# Mutating a nanobody against an Alkalimarinus PilZ domain-containing protein

Target sequence: MPLAAEKRKHPRIKVSFDVEVRHPLNGVAHYQTRDMSDTGMFVISKASEIVAQEGEIVRVLIETASFVEPMTVDMRVVRHTSDGKALSFI

Starting nanobody, numbered sequentially along the chain: DVQLVESGGGVVQPGGSLRLSCVASGYTGRFLQMGWYRQAPGKEREKVAHILLASLTSYADSAKGRFTISRDESKNTVYLQMNSLRPEDTAAYYCRAYDGERDVIYWGQGTLVTVSS

Here is the predicted structure of the unmutated complex.
């Protein structure tokens, strides 16, 4: 365990639910989450599915059957990978 | 055998404040969401406030500006600070925890809040 700060972080929670990612100009895409943490989420997508570029801000609608109402949050696109997209909370 | 135990309810005059606490036990993971609901006599249970992960909050319109939800993950505890209380806030208040990995919801037994002059 090389980093003490890593022991106290809240790890990513493996969750799979639908999110809507809205770019102000490029429209809307729907993804499933792979995981979430205090700092962001990872959503599953193909590498060719790009609605927003790295560094851009998107509006994310978070809704599951277990929420009483959906949550909307602004997020920054951190990284595209072959398996999906990393988004961070602002 | 997850248990949620609420505390902090009581009788208070209009304009007063109360702080509710809910301690979770018997759970070793991390709840994706925790929250507070309330039910007044003859009414349906309604959302008061939710907190997703450490700090993403959502409030019912009736709670905005008066109530604050917060979470201490080191103690498996969620709080509801209620200020400027009104008679219409009189209800049983219930803690709710959502285990996002197993898609399971847990409820507490409730704590009674009475706001009366």
């Amino acid at each position: 365990m090389p980093l003490a700060a890593e022991k106290r972080k809240h790890p990513r929670i493996k969750v799979s639910f639908d999110v809507e990612v809205r770019h102000p100009l490029n429209g809307v895409a729907h993804y499933q989450t792979r995981d979430m943490s205090d700092t962001g989420m990872f959503v599953i997508s193909k590498a060719s599915e790009i609605v927003a570029q790295e560094g851009e801000i998107v509006r994310v609608l978070i809704e599951t059957a277990s929420f009483v109402e959906p949550m909307t949050v602004d997020m920054r696109v951190v990284r595209h990978t072959s398996d999906g997209k990393a988004l961070s909370f602002i | 055998d997850v248990q949620l135990v609420e505390s902090g309810g009581g009788v208070v005059q209009p304009g007063g404040s109360l702080r509710l606490s809910c301690v979770a036990s018997g759970y070793t993971g991390r709840f994706l969401q925790m929250g507070w609901y309330r039910q007044a006599p003859g009414k349906e249970r309604e959302k008061v406030a939710h907190i997703l992960l450490a700090s993403l909050t959502s409030y019912a319109d009736s709670a905005k500006g008066r109530f604050t939800i917060s979470r201490d993950e080191s103690k498996n505890t969620v709080y509801l600070q209620m200020n400027s209380l009104r008679p219409e806030d009189t209800a049983a208040y219930y803690c709710r925890a959502y285990d996002g990995e197993r898609d399971v919801i847990y409820w507490g037994q409730g704590t009674l809040v009475t706001v009366s002059s």

Nothing here is measured: structures and outcomes alike are computed predictions.

## E101A

Q: Is the E101A mutant predicted to bind worse than the starting design?

A: No, they're comparable. In CDR3, alanine gives up glutamate's contact with target I13 and only grazes K14 and V15, so that contact seems dispensable. The start remains the working design.

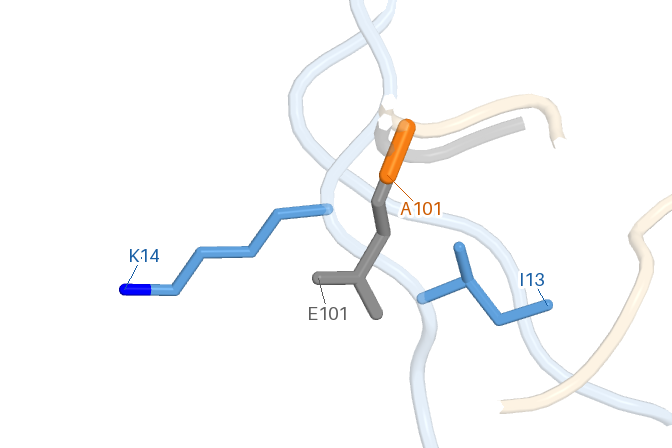
E101A near target I13 and K14, with the old side chain gray, the new one orange and target residues blue. In every panel, a dashed line is a polar contact in that particular model; the text goes by what most predictions agree on, which may be fewer bonds.

## L53P and S58L

Q: If L53P and S58L are made, does predicted binding suffer?

A: Yes, badly. In CDR2, L53 rests against target M36, S37 and F89, while S58 skims E69 and M71. The mutant cannot be placed reliably, possibly because proline removes leucine's nonpolar contacts.

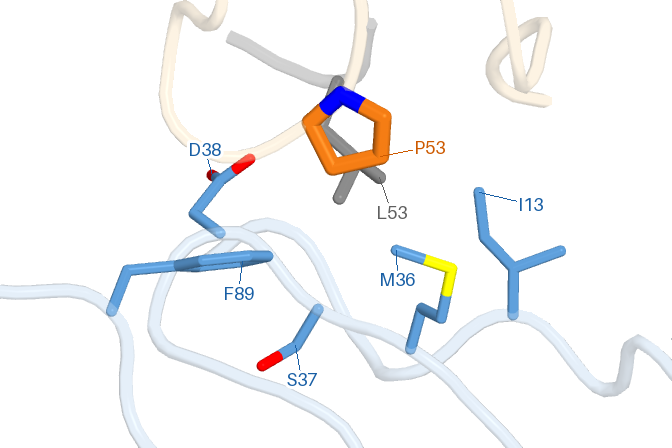
L53P, laid onto the earlier pose, with target I13, M36, S37, D38 and F89.

## L52Y, Y59I and E101G

Q: Compared with the working design, do L52Y, Y59I and E101G improve predicted binding?

A: No, it declines sharply, and no dependable pose emerges. Binder Y59 has no stable contact and E101 has already tolerated alanine. Suspicion falls on CDR2's L52, where tyrosine may crowd target F67 and M71.

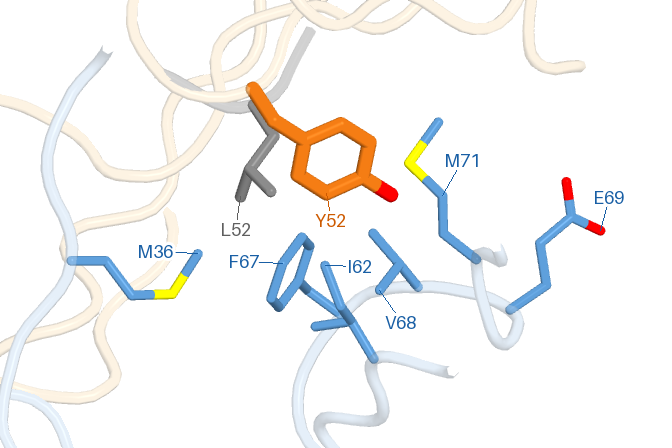
L52Y with target M36, I62, F67 and M71.

## L52V, Y98V and E101H

Q: Is predicted binding better after L52V, Y98V and E101H, or not?

A: It's worse, and the pose is uncertain. The shorter valines may fail to reach target F67, which binder L52 and Y98 both touch, though histidine near target I13 could also contribute.

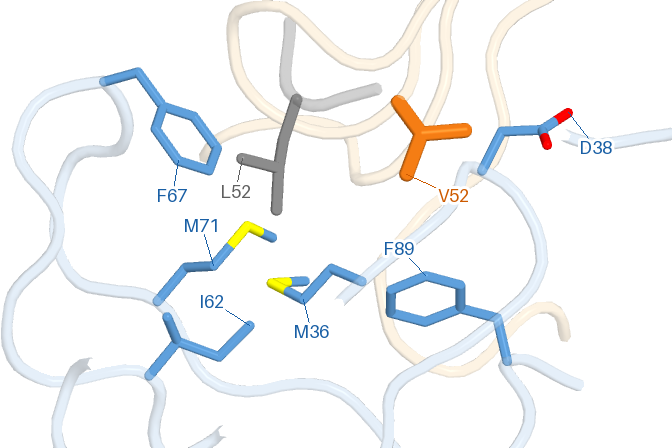
L52V with target M36, F67, M71 and F89.

## L56P and Y98L

Q: Is modelled binding enhanced by L56P and Y98L?

A: Yes, and both join the working design. In CDR2, proline keeps target F89 and adds V73. In CDR3, leucine retains tyrosine's contacts with target S66 and F67.

Binder L32 and L52 gain target M36, and L52 also reaches F89, although framework Y37 loses target V68. The nonpolar surfaces seem to fit more closely, but neither mutation can be credited alone.

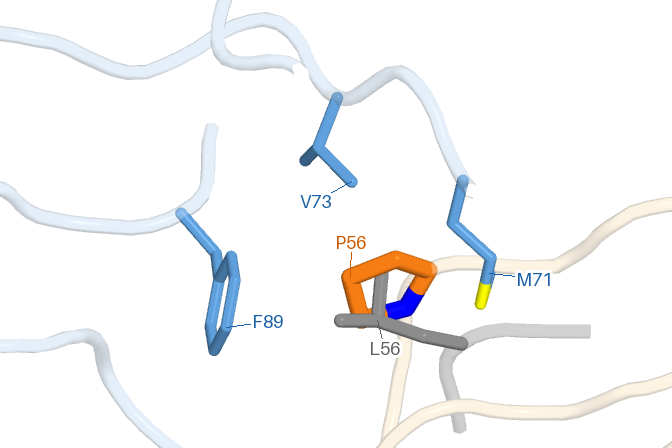
L56P with target M71, V73 and F89.

## L52I and R96Y

Q: What do L52I and R96Y do to predicted affinity?

A: They lower it. Isoleucine trades target F67 and F89 for I62. In CDR3, tyrosine meets target V68 but forfeits arginine's hydrogen bond to the S66 backbone. Binder L32 and Q33 also leave F67, and uncovering that ring may be costly.

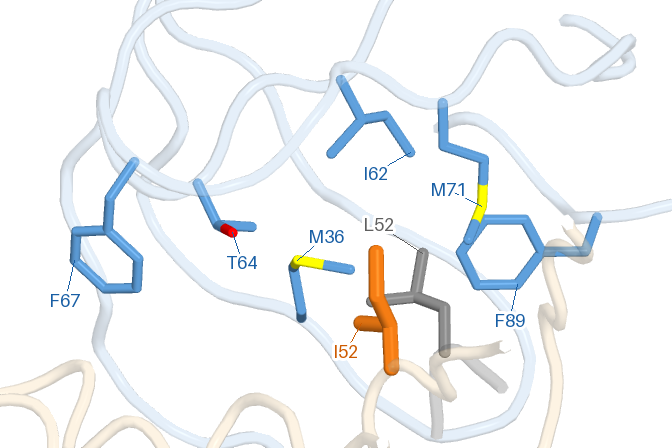
L52I with target M36, I62, F67, M71 and F89.

## V104R

Q: Is V104R expected to bind worse than the working design?

A: No, about equally. Neither side chain at this CDR3 position steadily touches the target, which probably explains why. Valine stays.

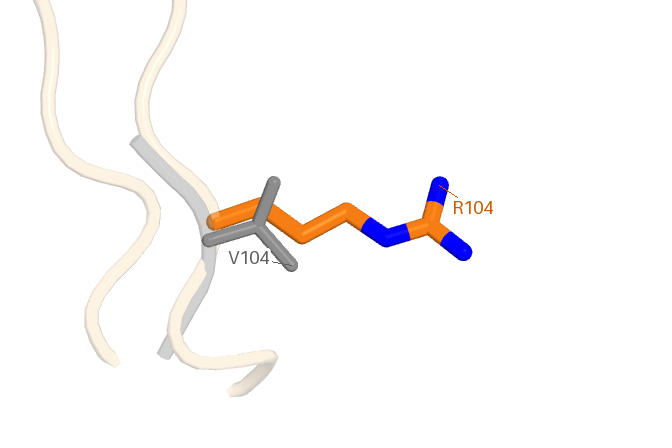
V104R, with no target residue close enough to draw.

## Q33E and P56S

Q: Would predicted binding suffer with Q33E and P56S?

A: Yes, severely. Serine only brushes target V73 and F89, where proline sits snugly, and binder L53 loses F89 too. In CDR1, glutamate still touches target F67, but a charge probably suits that nonpolar ring poorly.

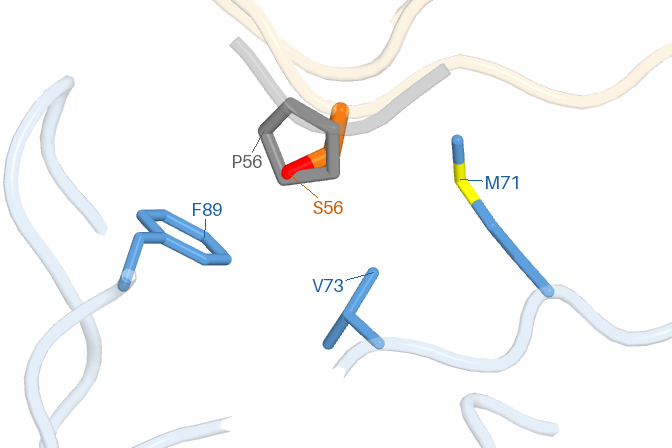
P56S with target M71, V73 and F89.

## S55V and S58P

Q: Does the mutant with S55V and S58P show improved modelled binding?

A: No, it declines. In CDR2, valine gains target M71 and firmer contact with F89, while proline loses serine's slight contacts. Binder L52 and L53 both come off F89, so the new packing may displace more useful packing.

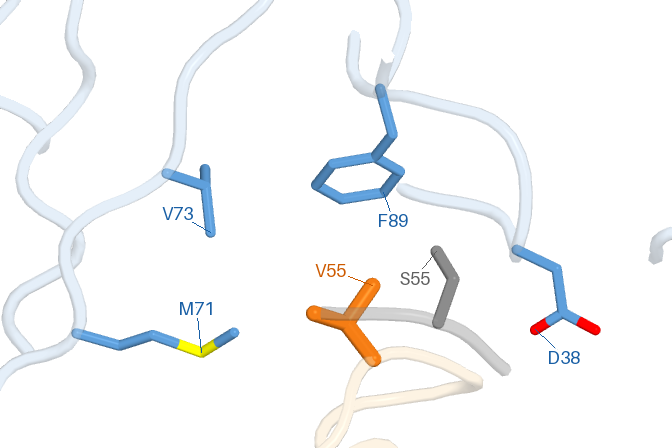
S55V with target D38, M71, V73 and F89.

## Q33L

Q: Is predicted binding better after Q33L?

A: Better, yes, and the mutation is kept. Both glutamine and leucine lie against target F67, so no new contact explains the gain. Plausibly, a hydrocarbon is easier to bury against the ring than an amide that needs hydrogen bonds.

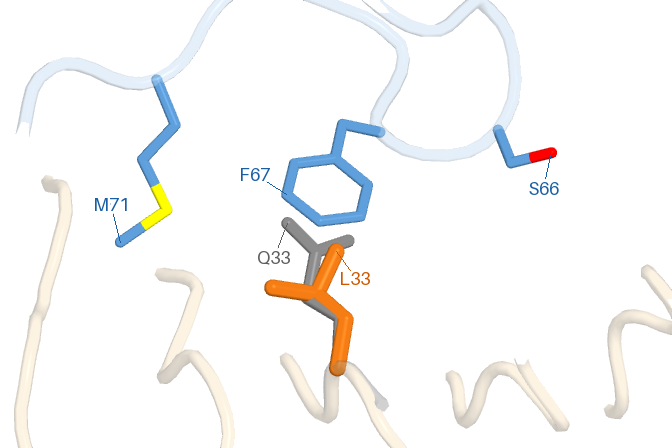
Q33L with target S66, F67 and M71.

## L33I and A54N

Q: Do L33I and A54N enhance computed binding?

A: No, it is greatly diminished. Isoleucine keeps target F67 and adds M71, while asparagine, like alanine, touches target D38. However, binder L32 and L52 lose F67, and P56 loses target F89. Altered branching or added bulk may unsettle these neighbors.

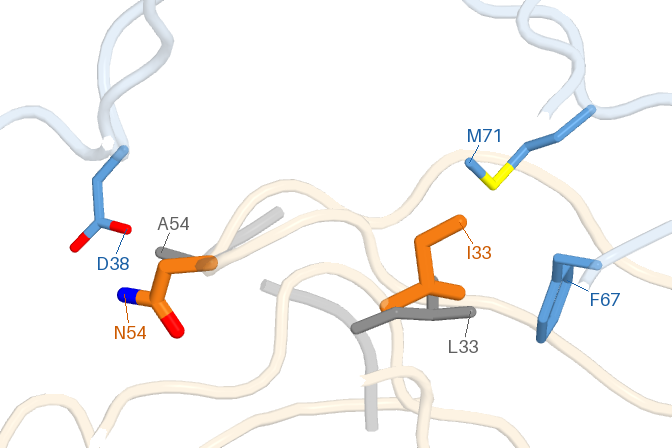
L33I and A54N with target D38, F67 and M71.

## L32I, G100Q and D103Y

Q: How do L32I, G100Q and D103Y affect predicted affinity?

A: They lower it steeply, leaving no trustworthy pose. CDR1's L32 normally nestles among target I13, F17, M36 and F67. In CDR3, G100 skims target I13 and V15, and D103 hydrogen-bonds to target S66. Any of the mutations could be responsible.

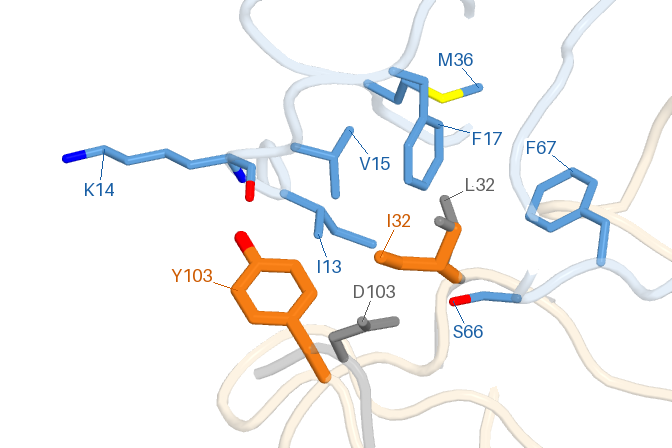
L32I and D103Y, laid onto the earlier pose, with target I13, F17, M36, S66 and F67.

## L32V and S55T

Q: Is the mutant with L32V and S55T a worse predicted binder?

A: Yes, worse. Valine keeps target F17 but loses I13, M36 and F67, suggesting it is too short. Threonine merely swaps a glancing contact with target F89 for one with D38.

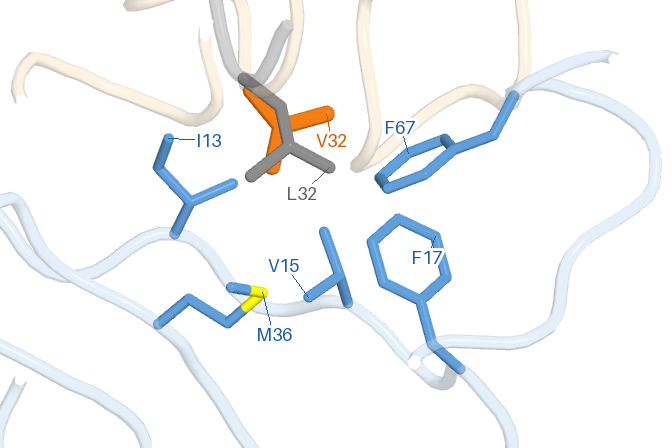
L32V with target I13, F17, M36 and F67.

## L53Q and P56L

Q: If L53Q and P56L are made, does modelled binding suffer?

A: Yes, heavily, and the pose is unresolved. Glutamine puts a polar group where leucine meets target M36 and F89, while P56L removes the proline that reaches target V73. Since the starting design docks with L56, glutamine is the likelier cause.

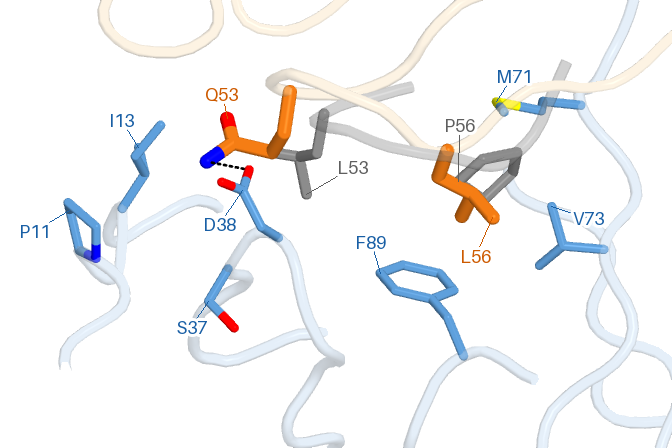
L53Q and P56L with target I13, S37, D38, V73 and F89.

## T28S, A54G and S55G

Q: Relative to the working design, do T28S, A54G and S55G improve predicted binding?

A: Yes, and all three are carried forward. CDR1 position 28 has no lasting contact either way. The CDR2 glycines touch the target less than the residues they replace, while binder L53 trades target F89 for D38. Glycine's backbone freedom may let the loop settle, but the contacts offer no clear explanation.

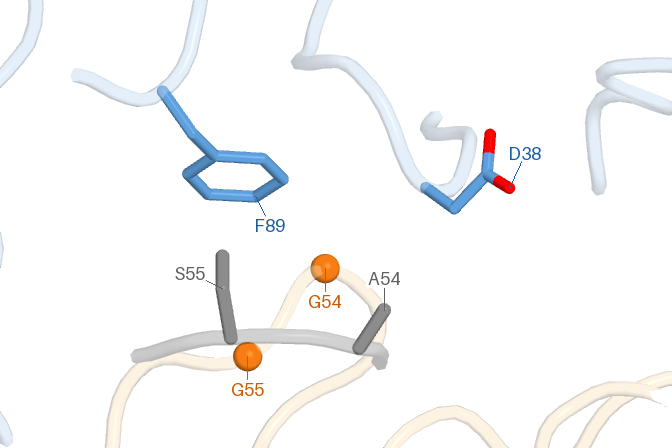
A54G and S55G with target D38 and F89.

## L33I, G54Q and L98K

Q: Is predicted binding enhanced by L33I, G54Q and L98K?

A: No, it is much diminished, and the pose shifts. Binder positions 33 and 98 leave target F67 for E63, and L32 and L52 lose F67 too. Lysine's charge may be unwelcome beside the ring. A new backbone hydrogen bond between binder Q54 and target D38 does not compensate.

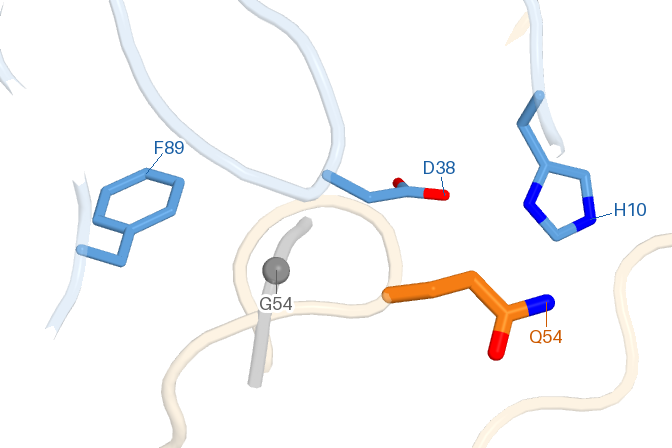
G54Q with target H10, D38 and F89.

## R30M, P56F and R96D

Q: What do R30M, P56F and R96D do to expected affinity?

A: They lower it greatly. Aspartate loses arginine's hydrogen bond to target S66, phenylalanine trades target F89 for M71, and CDR1 position 30 stays peripheral. Framework K47 also loses its salt bridge to target E69, while binder E73 nears target D38, which probably repels it.

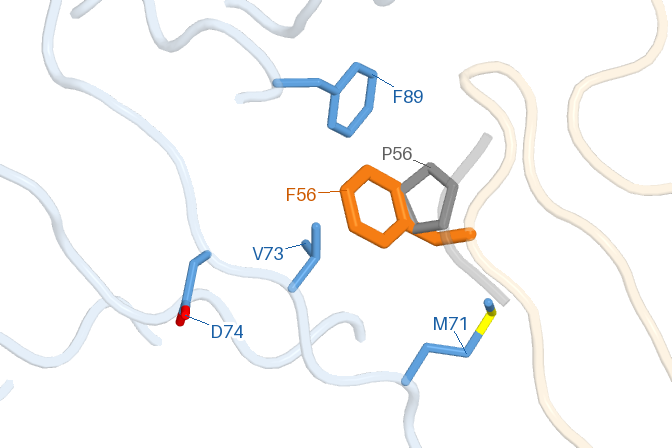
P56F with target M71, V73, D74 and F89.

## L32N

Q: Is predicted binding worse with L32N?

A: Yes, far worse, with no reliable pose. Asparagine is polar and probably cannot replace leucine among target I13, F17, M36 and F67. The earlier isoleucine and valine mutants, though they carry other changes, suggest shape matters too.

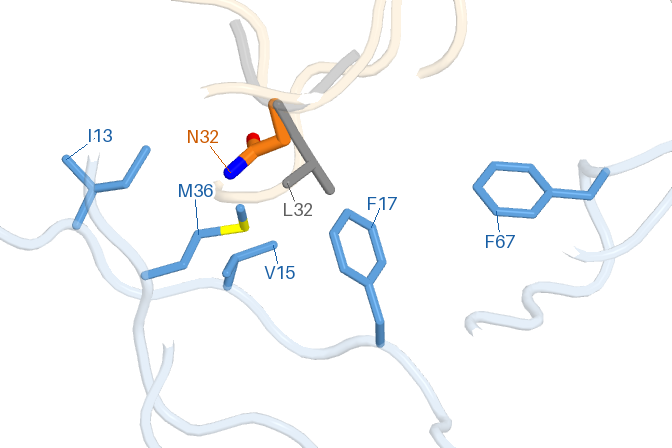
L32N with target I13, F17, M36 and F67.

## The final design

The best design carries T28S, Q33L, A54G, S55G, L56P and Y98L. Its interface is confidently modelled, and it is predicted to bind far better than the start.

Final sequence: DVQLVESGGGVVQPGGSLRLSCVASGYSGRFLLMGWYRQAPGKEREKVAHILLGGPTSYADSAKGRFTISRDESKNTVYLQMNSLRPEDTAAYYCRALDGERDVIYWGQGTLVTVSS

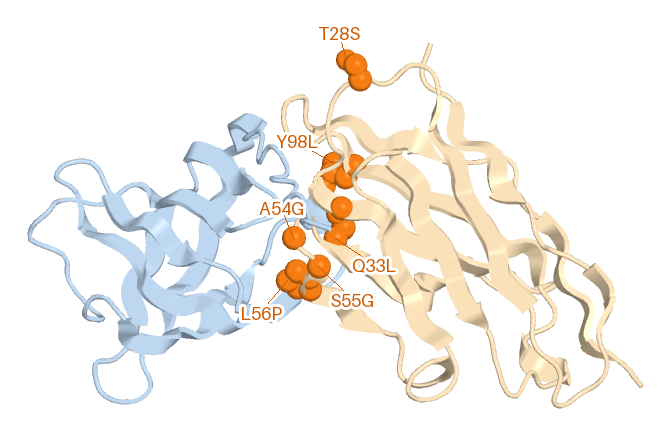
The final complex, with the target pale blue, the binder pale orange and side chains that differ from the start as orange spheres.

## What this target wants

The predictions favor leucines around target F67, at binder positions 32, 33, 52 and 98, with single mutations supporting 32 and 33 most directly. Binder L53 covers target I13 and M36 through D38, and P56 covers target V73 and F89. Glycines appear to suit the positions between them.

The favored design also keeps polar contacts: binder R96 and D103 hydrogen-bond to target S66, and binder K47 pairs with target E69. Binder positions 101 and 104 look more forgiving.

The predictions disfavor asparagine at binder position 32. More tentatively, because the evidence comes from combined mutations, they disfavor polar, charged or beta-branched replacements for the interface leucines, extra bulk at 54 and 55, and losing the hydrogen bonds to S66. Above all, they favor keeping target F67 covered, since mutants that pull leucines off it fare worse even when they gain contacts elsewhere.